Fitting a minibinder to a helix-turn-helix protein

A protein surface that mixes oily and polar side chains poses a chemical problem: a binder has to cover the oily parts without stripping water from polar groups and leaving them unpartnered. The target here, a DNA-binding helix-turn-helix protein from Actinomycetes, presents such a mixture along its helices.

The target sequence, possibly one domain of the full protein: MTLNREQALQAFAEPRRRVILELVAENELPAGQISSQFSDVSASAVSQHLRVLKDVGLLVERRDGARRLYRADTDALEELRSYLNDLWASSLKVAQSITEAEHRGDADEQREVG

The starting minibinder, 65 residues long: SEEERERLFEYYLKPYKIMIKRIKFKSRAEAEVFAALIVEKLKEINPEKAEKLYDELLKIIEENQ

Backbone model:
Amino acid sequence: MTLNREQALQAFAEPRRRVILELVAENELPAGQISSQFSDVSASAVSQHLRVLKDVGLLVERRDGARRLYRADTDALEELRSYLNDLWASSLKVAQSITEAEHRGDADEQREVG
Amino acid sequence: SEEERERLFEYYLKPYKIMIKRIKFKSRAEAEVFAALIVEKLKEINPEKAEKLYDELLKIIEENQ
């Protein structure tokens, strides 16, 4: 399955959708049980979140008779996590190097003045 | 101590702020995810201060786009 990274990021940015993905990371749950975890979100809003997550490939739907069960797509989540980790690690490394260089520059500047 | 925790919080926050100023985020969604992740990491040091940081981080990102 091909994950569209931008669409997955847009879906992942919403905190309620991240909670949903955690709930179903290791369990299949029906929509009603997922909805019961939110006291401040309507059942229709939860259903819309589930549809968005399914459409972008982060969530898998399975029919079990008359009901639908949801589980996180583990491979898709790992792909998204890997992208974010790579960007994070490389960007943080550069930022840390800049911080260290600014510290050395300040020390050299103080030495030349004194 | 509280002073050591505060110093540790600011120590980690400084490179995070530089990081988000330099990233050319491809979308607001990408920026929001990064801001949320920074908050999560800083919560281990000071959860109340970290929770207040989210809006500040988004503002920094918006100002540096």

All structures and shifts in binding described here come from computation, with nothing measured. The binder meets the target through its first two helices and the loop between them. In each round, a script makes changes to the best binder so far, called the reference.

Round 1 combines p.Lys14Arg, p.Glu30Phe and p.Ala36Pro. Binder Lys14 rests on target Thr99, Glu30 hydrogen-bonds to target Tyr83, and Ala36 grazes target Arg18. Is binding preserved?

Result: No, predicted binding is greatly reduced, and no reliable complex emerges. Phenylalanine cannot keep the hydrogen bond and proline may disrupt the second helix, though their effects cannot be separated.

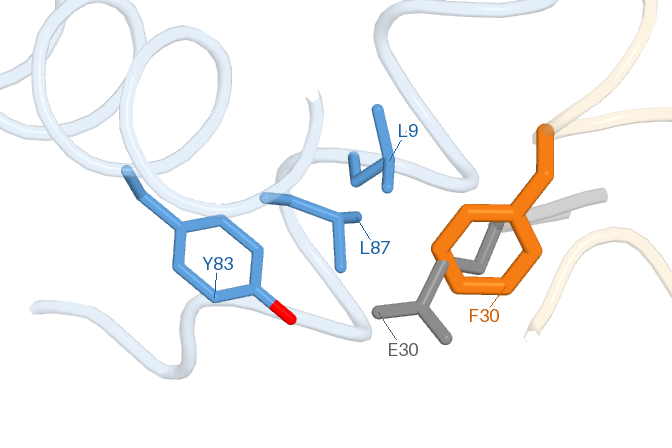
The p.Glu30Phe change, with the old side chain gray, the new one orange, and target Leu9, Tyr83 and Leu87 blue. Here and below, any dashes link polar atoms that lie close in one sampled model; the description keeps to bonds found in a majority of the models.

Round 2 makes p.Ser27Asn in the loop, where the serine hydrogen-bonds to target Glu6. Does this variant deserve priority when choosing binders to make?

Result: Yes, predicted binding rises, and it becomes the reference. Asn27 lies against target Glu6 without the hydrogen bond, so the contacts do not readily explain the gain.

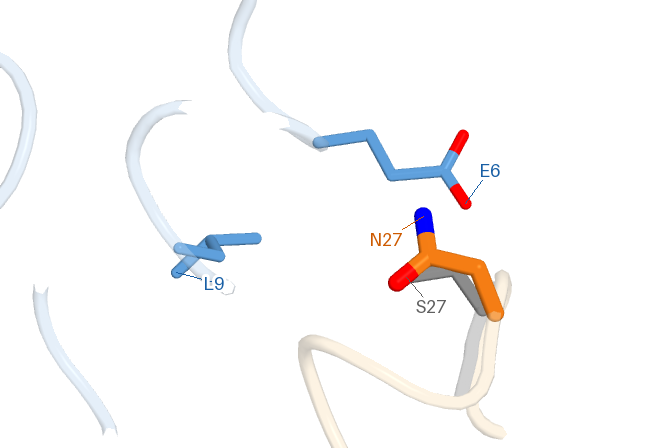
The p.Ser27Asn change near target Glu6 and Leu9, with the old binder laid onto the new pose.

Round 3 brings p.Glu30Lys, p.Glu32Lys and p.Glu40Asp to the second helix. These glutamates respectively hydrogen-bond to target Tyr83, brush target Ala13 and form a salt bridge with target Arg18. Is binding diminished?

Result: Yes, sharply in the prediction, and the binder's placement is uncertain. Reversing two charges and shortening the partner of target Arg18 may upset the polar pairings.

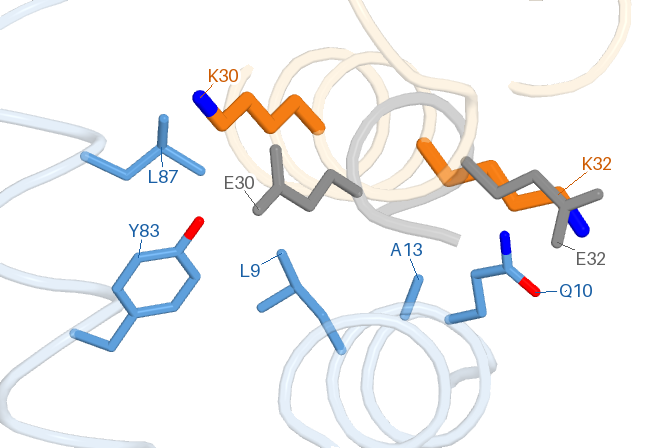
The p.Glu30Lys and p.Glu32Lys changes near target Ala13 and Tyr83.

Round 4 tries p.Asn27Gln, p.Ala29Pro and p.Glu30Asp. Binder Asn27 touches target Glu6, Ala29 nestles against target Glu6, Leu9 and Gln10, and Glu30 bonds to target Tyr83. Does this strengthen, weaken or preserve binding?

Result: It weakens it greatly, by this estimate, leaving no trustworthy pose. Aspartate may fall short of the tyrosine, and proline may fit poorly where alanine sat.

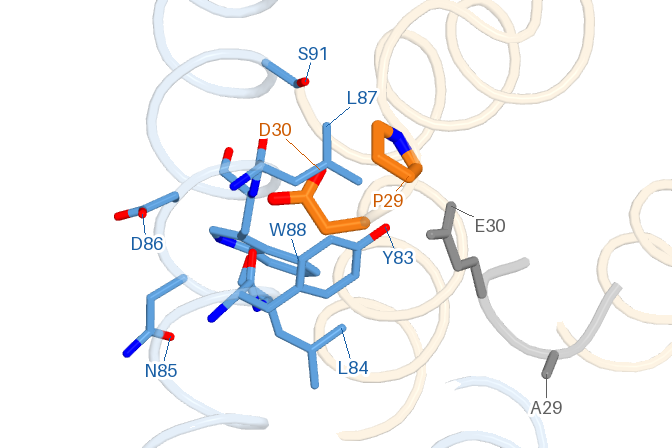
The p.Ala29Pro and p.Glu30Asp changes laid onto the earlier pose, with target Tyr83, Leu84 and Leu87.

Round 5 introduces p.Ala29Val, p.Val33Met and p.Ala36Glu. Along the second helix, Ala29 meets target Glu6, Leu9 and Gln10, Val33 sits among target Leu9, Phe12, Ala13 and Leu84, and Ala36 skims target Ala13 and Arg18. Should this variant bind worse?

Result: Yes, it is expected to be far worse than the reference, with no dependable pose. All three side chains grow, which suggests crowding.

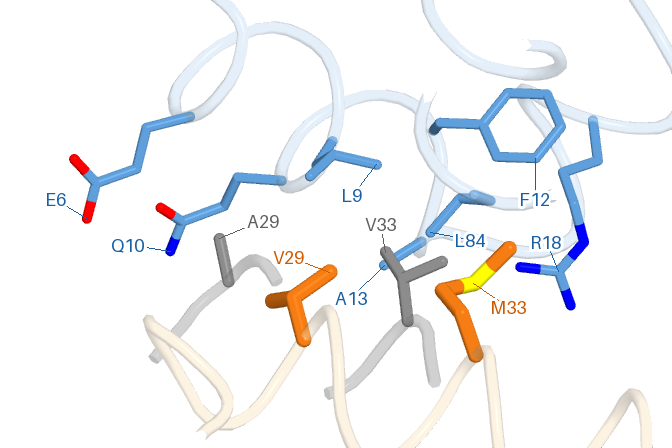
The p.Ala29Val and p.Val33Met changes among target Leu9, Phe12, Ala13 and Leu84.

Round 6 makes p.Leu37Met, replacing a second-helix leucine that leans on target Trp88. If built, would it beat the reference?

Result: Probably not; it is predicted to fall short. Met37 reaches target Leu84 as well as Trp88, but binder Glu40 loses its salt bridge to target Arg18, and Ala29 leaves target Glu6. The longer side chain may nudge the helix out of position.

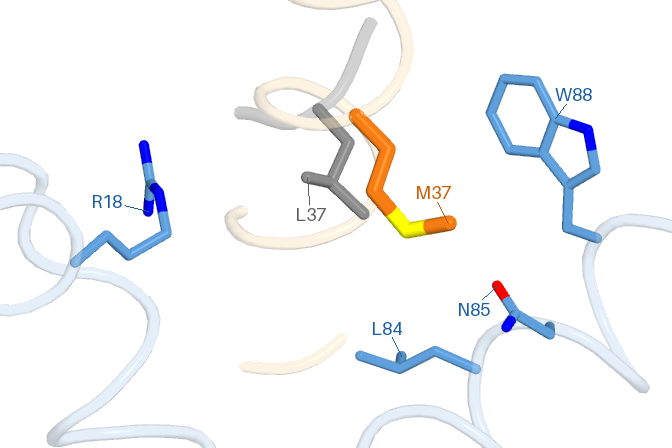
The p.Leu37Met change beside target Arg18, Leu84 and Trp88.

Round 7 joins p.Ile18Ser, p.Asn27Arg and p.Phe34Leu. Binder Ile18 contacts target Ala95 and Ile98, Asn27 meets target Glu6, and Phe34 covers target Leu84, Leu87 and Trp88. Does binding survive intact?

Result: No, computed binding drops steeply, and the pose is unresolved. Shrinking two hydrophobic side chains plausibly leaves oily target surface uncovered.

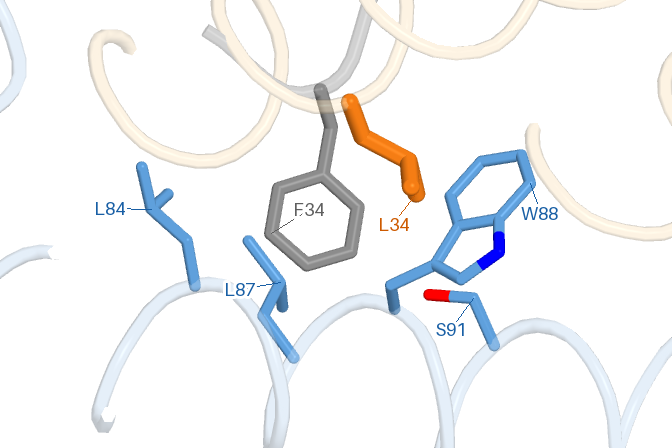
The p.Phe34Leu change facing target Leu84, Leu87 and Trp88.

Round 8 tests p.Arg22His in the first helix, where the arginine lies along target Val94 and Ile98. Should it be prioritized?

Result: No, predicted binding falls a long way. His22 keeps only target Ile98, while binder Lys14 loses target Thr99 and Pro15 loses target Ala95 and Gln96. In this design, the change seems to unseat the neighbouring stretch of helix.

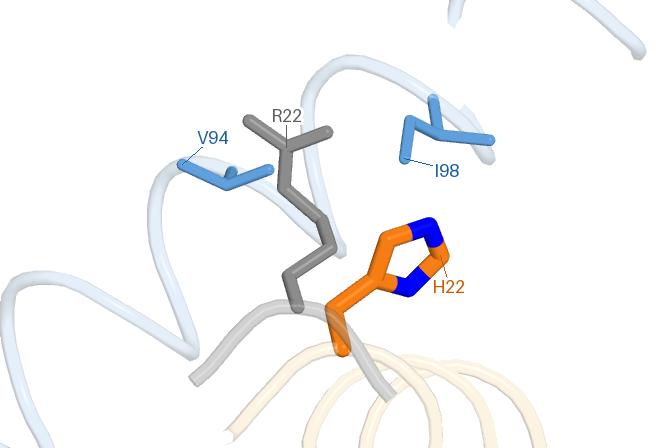
The p.Arg22His change beside target Val94 and Ile98.

Round 9 combines p.Arg22Gln, p.Ile23Leu and p.Phe34Leu. Binder Arg22 touches target Val94 and Ile98, the loop's Ile23 touches target Leu87 and Ser91, and Phe34 covers target Leu84, Leu87 and Trp88. Is binding diminished?

Result: Yes, modelled binding is weaker. Gln22 and Leu23 only graze their partners, and Leu34 retains just target Leu87. Binder Glu30 gains target Leu87, but Asn27 loses target Glu6. Looser packing overall is the likely cost.

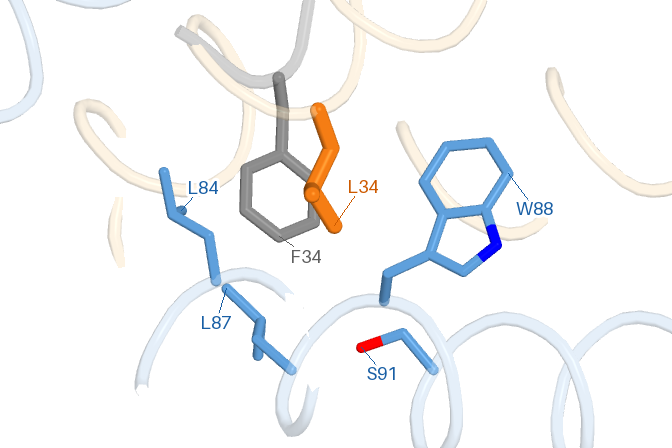
The p.Phe34Leu change with target Leu84, Leu87, Trp88 and Ser91.

Round 10 makes p.Met19Ser. This first-helix methionine stretches across target Trp88, Ser91 and Leu92. Is binding strengthened, weakened or preserved?

Result: Greatly weakened, by this estimate, with no convincing pose. Because the change stands alone, it points to Met19 as an anchor, probably filling a hydrophobic space that small, polar serine cannot.

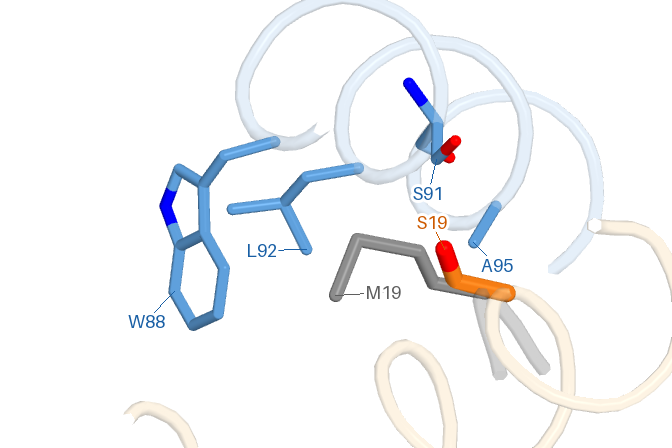
The p.Met19Ser change opposite target Trp88, Ser91 and Leu92.

Round 11 tries p.Met19Asn, p.Phe34Tyr and p.Ala36Trp. Binder Met19 and Phe34 both press on target Trp88 and its neighbours, while Ala36 skims target Ala13 and Arg18. Should we expect worse binding than the reference?

Result: Yes, far worse in the prediction. Asn19 touches target Ser91, Leu92 and Ala95 but misses Trp88, Tyr34 keeps only target Trp88, and Trp36 reaches target Phe12 and Arg18. Nearby contacts also rearrange. The new packing apparently cannot offset a more polar centre.

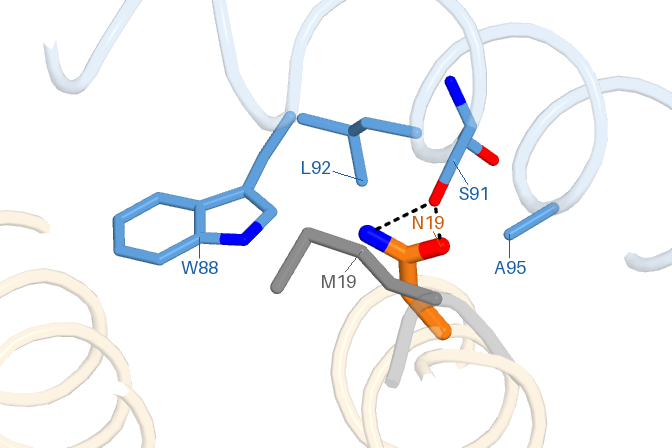
The p.Met19Asn change near target Trp88, Ser91, Leu92 and Ala95.

Round 12 groups p.Met19Ser, p.Ile23Met and p.Leu37Phe. Binder Met19 and Leu37 share target Trp88, and Ile23 rests on target Leu87 and Ser91. Would this variant outdo the reference?

Result: Probably not; it is computed to fall far short and cannot be reliably placed. Serine at binder position 19 is already damaging alone, and the larger side chains offer no evident rescue.

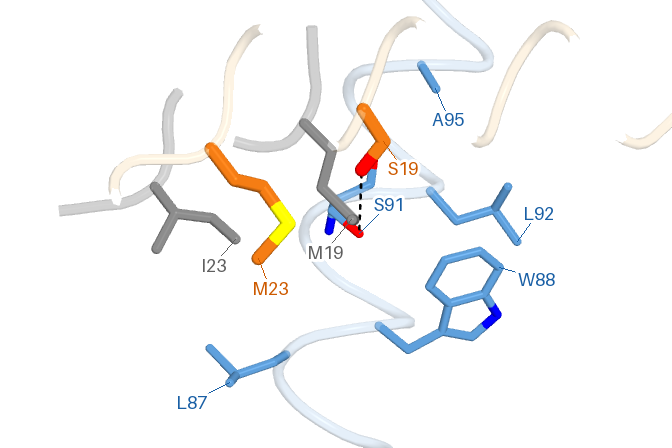
The p.Met19Ser and p.Ile23Met changes near target Leu87, Trp88 and Ser91.

Round 13 applies p.Ala29Met, p.Glu32Val and p.Phe34Leu. Binder Ala29 abuts target Glu6, Leu9 and Gln10, Glu32 brushes target Ala13, and Phe34 covers target Leu84, Leu87 and Trp88. Is binding preserved?

Result: No, predicted binding is much reduced, without a settled pose. Methionine may crowd a tight spot while leucine underfills a roomy one.

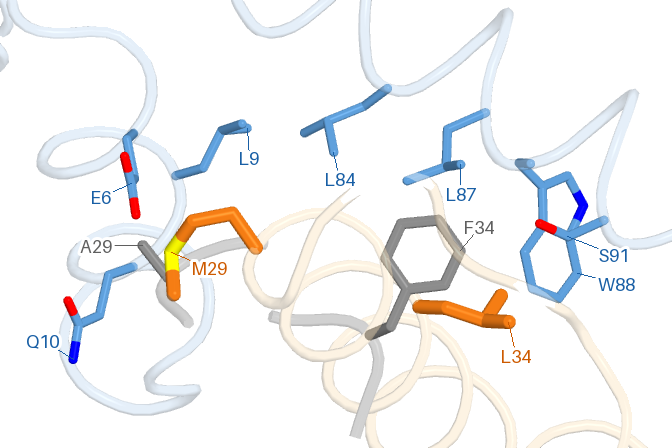
The p.Ala29Met and p.Phe34Leu changes with target Leu9, Gln10, Leu87 and Trp88.

Round 14 makes p.Pro15Ser, p.Met19Leu and p.Asn27Thr. Binder Pro15 sits on target Ala95, Gln96 and Thr99, Met19 spans target Trp88, Ser91 and Leu92, and Asn27 meets target Glu6. Is this one to prioritize?

Result: No, computed binding falls heavily, and the pose is doubtful. Serine offers little nonpolar surface, and branched leucine may not follow methionine's path, but neither change is isolated.

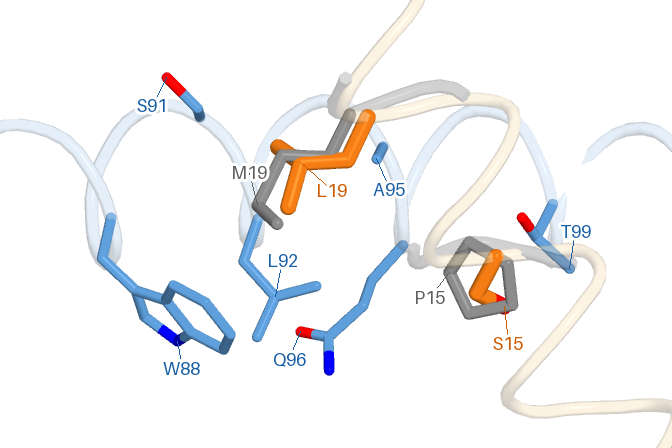
The p.Met19Leu and p.Pro15Ser changes laid onto the earlier pose, with target Trp88, Leu92, Ala95 and Gln96.

Round 15 brings p.Tyr16Asp, p.Ile18Met and p.Leu37Tyr. Binder Tyr16 lies on target Trp88 and Leu92, Ile18 on target Ala95 and Ile98, and Leu37 on target Trp88. Does binding diminish?

Result: Yes, severely in the model, which finds no credible pose. One likely problem is a charged aspartate replacing an aromatic ring against oily surface.

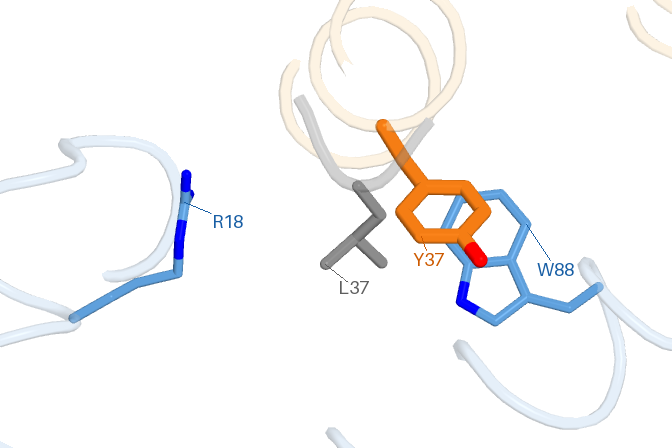
The p.Leu37Tyr change near target Arg18 and Trp88.

Round 16 combines p.Pro15Leu, p.Ile23Thr and p.Lys41Arg. Binder Pro15 touches target Ala95, Gln96 and Thr99, Ile23 touches target Leu87 and Ser91, and Lys41 lies against target Trp88. Does this strengthen, weaken or preserve binding?

Result: It strengthens it, by this estimate, and all three changes enter the reference. Leu15 contacts target Leu92, Ala95 and Gln96, Thr23 hydrogen-bonds to target Ser91, and Arg41 stays on target Trp88. Binder Met19, Glu30 and Phe34 gain contacts, while Lys14 leaves target Thr99 and Ala29 leaves target Glu6. Added hydrophobic packing and the paired hydroxyls may both contribute.

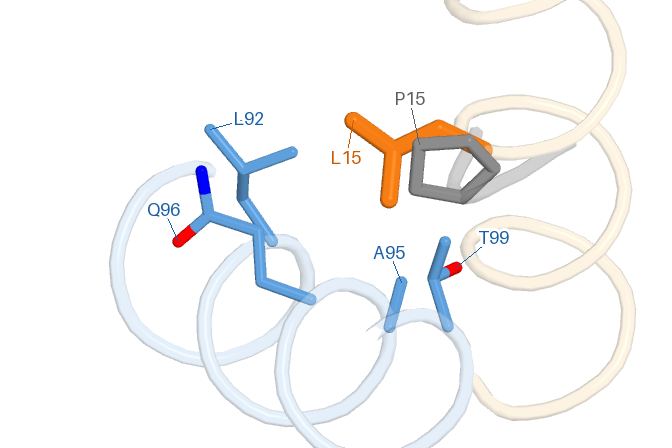
The p.Pro15Leu change beside target Leu92, Ala95, Gln96 and Thr99.

Round 17 tests p.Leu15Tyr, replacing the leucine that now rests on target Leu92, Ala95 and Gln96. Should this variant bind worse?

Result: Yes, it is predicted to be far worse than the reference. Tyr15 keeps target Ala95 and Gln96 but trades Leu92 for Thr99. The bulky ring probably cannot settle against the target leucine.

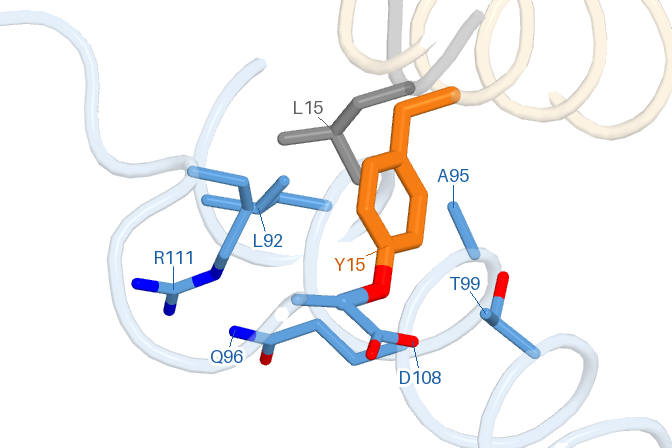
The p.Leu15Tyr change with target Leu92, Ala95, Gln96 and Thr99.

Round 18 tries p.Met19Leu, p.Glu30Lys and p.Arg41Leu. Binder Met19 spans target Trp88, Ser91, Leu92 and Ala95, Glu30 bonds to target Tyr83 while touching Leu9 and Leu87, and Arg41 flanks target Trp88. If built, would it beat the reference?

Result: Probably not; modelled binding falls far short, with no reliable pose. Reshaping the methionine anchor and reversing the charge beside target Tyr83 are both plausible causes.

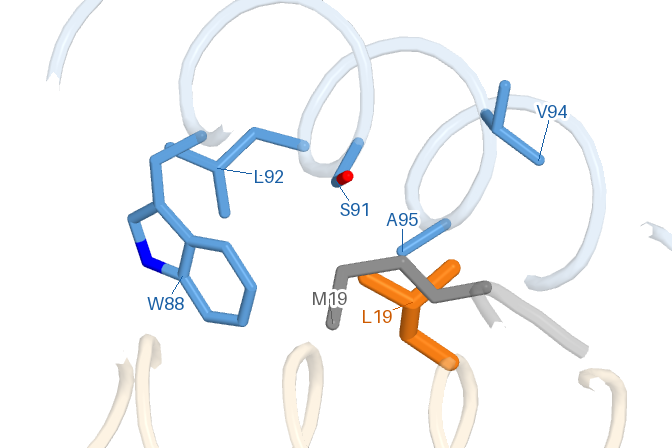
The p.Met19Leu change facing target Trp88, Ser91, Leu92 and Ala95.

Round 19 joins p.Ile18Thr, p.Arg22His and p.Ala36Met. Binder Ile18 contacts target Ala95 and Ile98, Arg22 now rests only on target Ile98, and Ala36 grazes target Ala13 and Arg18. Is binding preserved?

Result: Preserved and improved, in the prediction, so these changes are kept. Thr18 and His22 hold the same partners, while Met36 lies against target Arg18, a possible but unisolated source of the gain. Histidine, costly in round 8, may be tolerated because its neighbours differ and there is no contact with target Val94 left to lose.

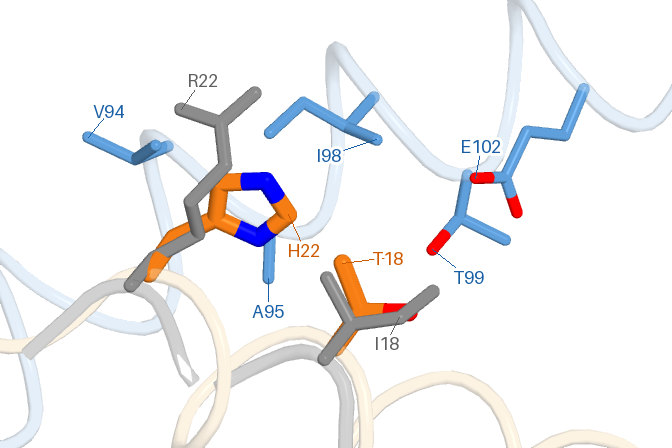
The p.Ile18Thr and p.Arg22His changes near target Val94, Ala95 and Ile98.

The best design carries the changes from rounds 2, 16 and 19. Its modelled interface is confident, and it is predicted to bind far better than the start.

Its sequence: SEEERERLFEYYLKLYKTMIKHTKFKNRAEAEVFAMLIVERLKEINPEKAEKLYDELLKIIEENQ

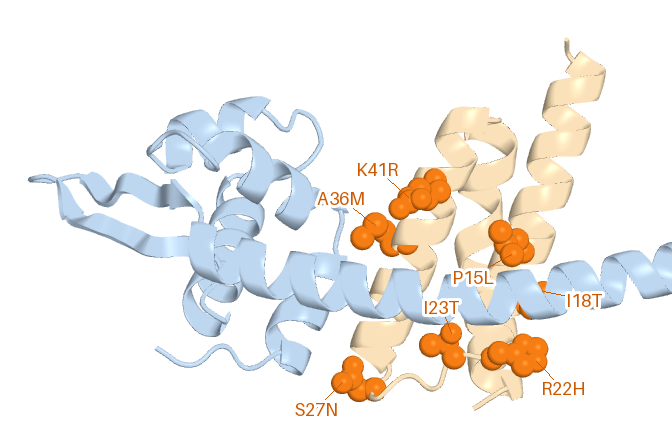
The whole final complex, with the target pale blue, the binder pale orange and side chains that differ from the start as orange spheres.

What does this target want from a binder? The predictions favor a close hydrophobic wrap around target Trp88, supplied by binder Tyr16, Met19, Phe34, Leu37 and Ile38, with Arg41 alongside. Single changes support methionine over serine at binder position 19, leucine over methionine at 37, and leucine over tyrosine at 15, where it reaches target Leu92. The case for phenylalanine at 34 rests on combined changes.

Around that centre, the predictions favor asparagine at binder position 27 and, on grouped evidence, threonine at 23 bonding to target Ser91, glutamate at 30 bonding to target Tyr83, compact side chains at 29 and 33, and methionine at 36 against target Arg18. Binder positions 18 and 22 can take threonine and histidine, though histidine depends on context. The models argue against small polar residues in the oily centre, added bulk near target Leu9, new prolines in the second helix and giving up binder Glu30.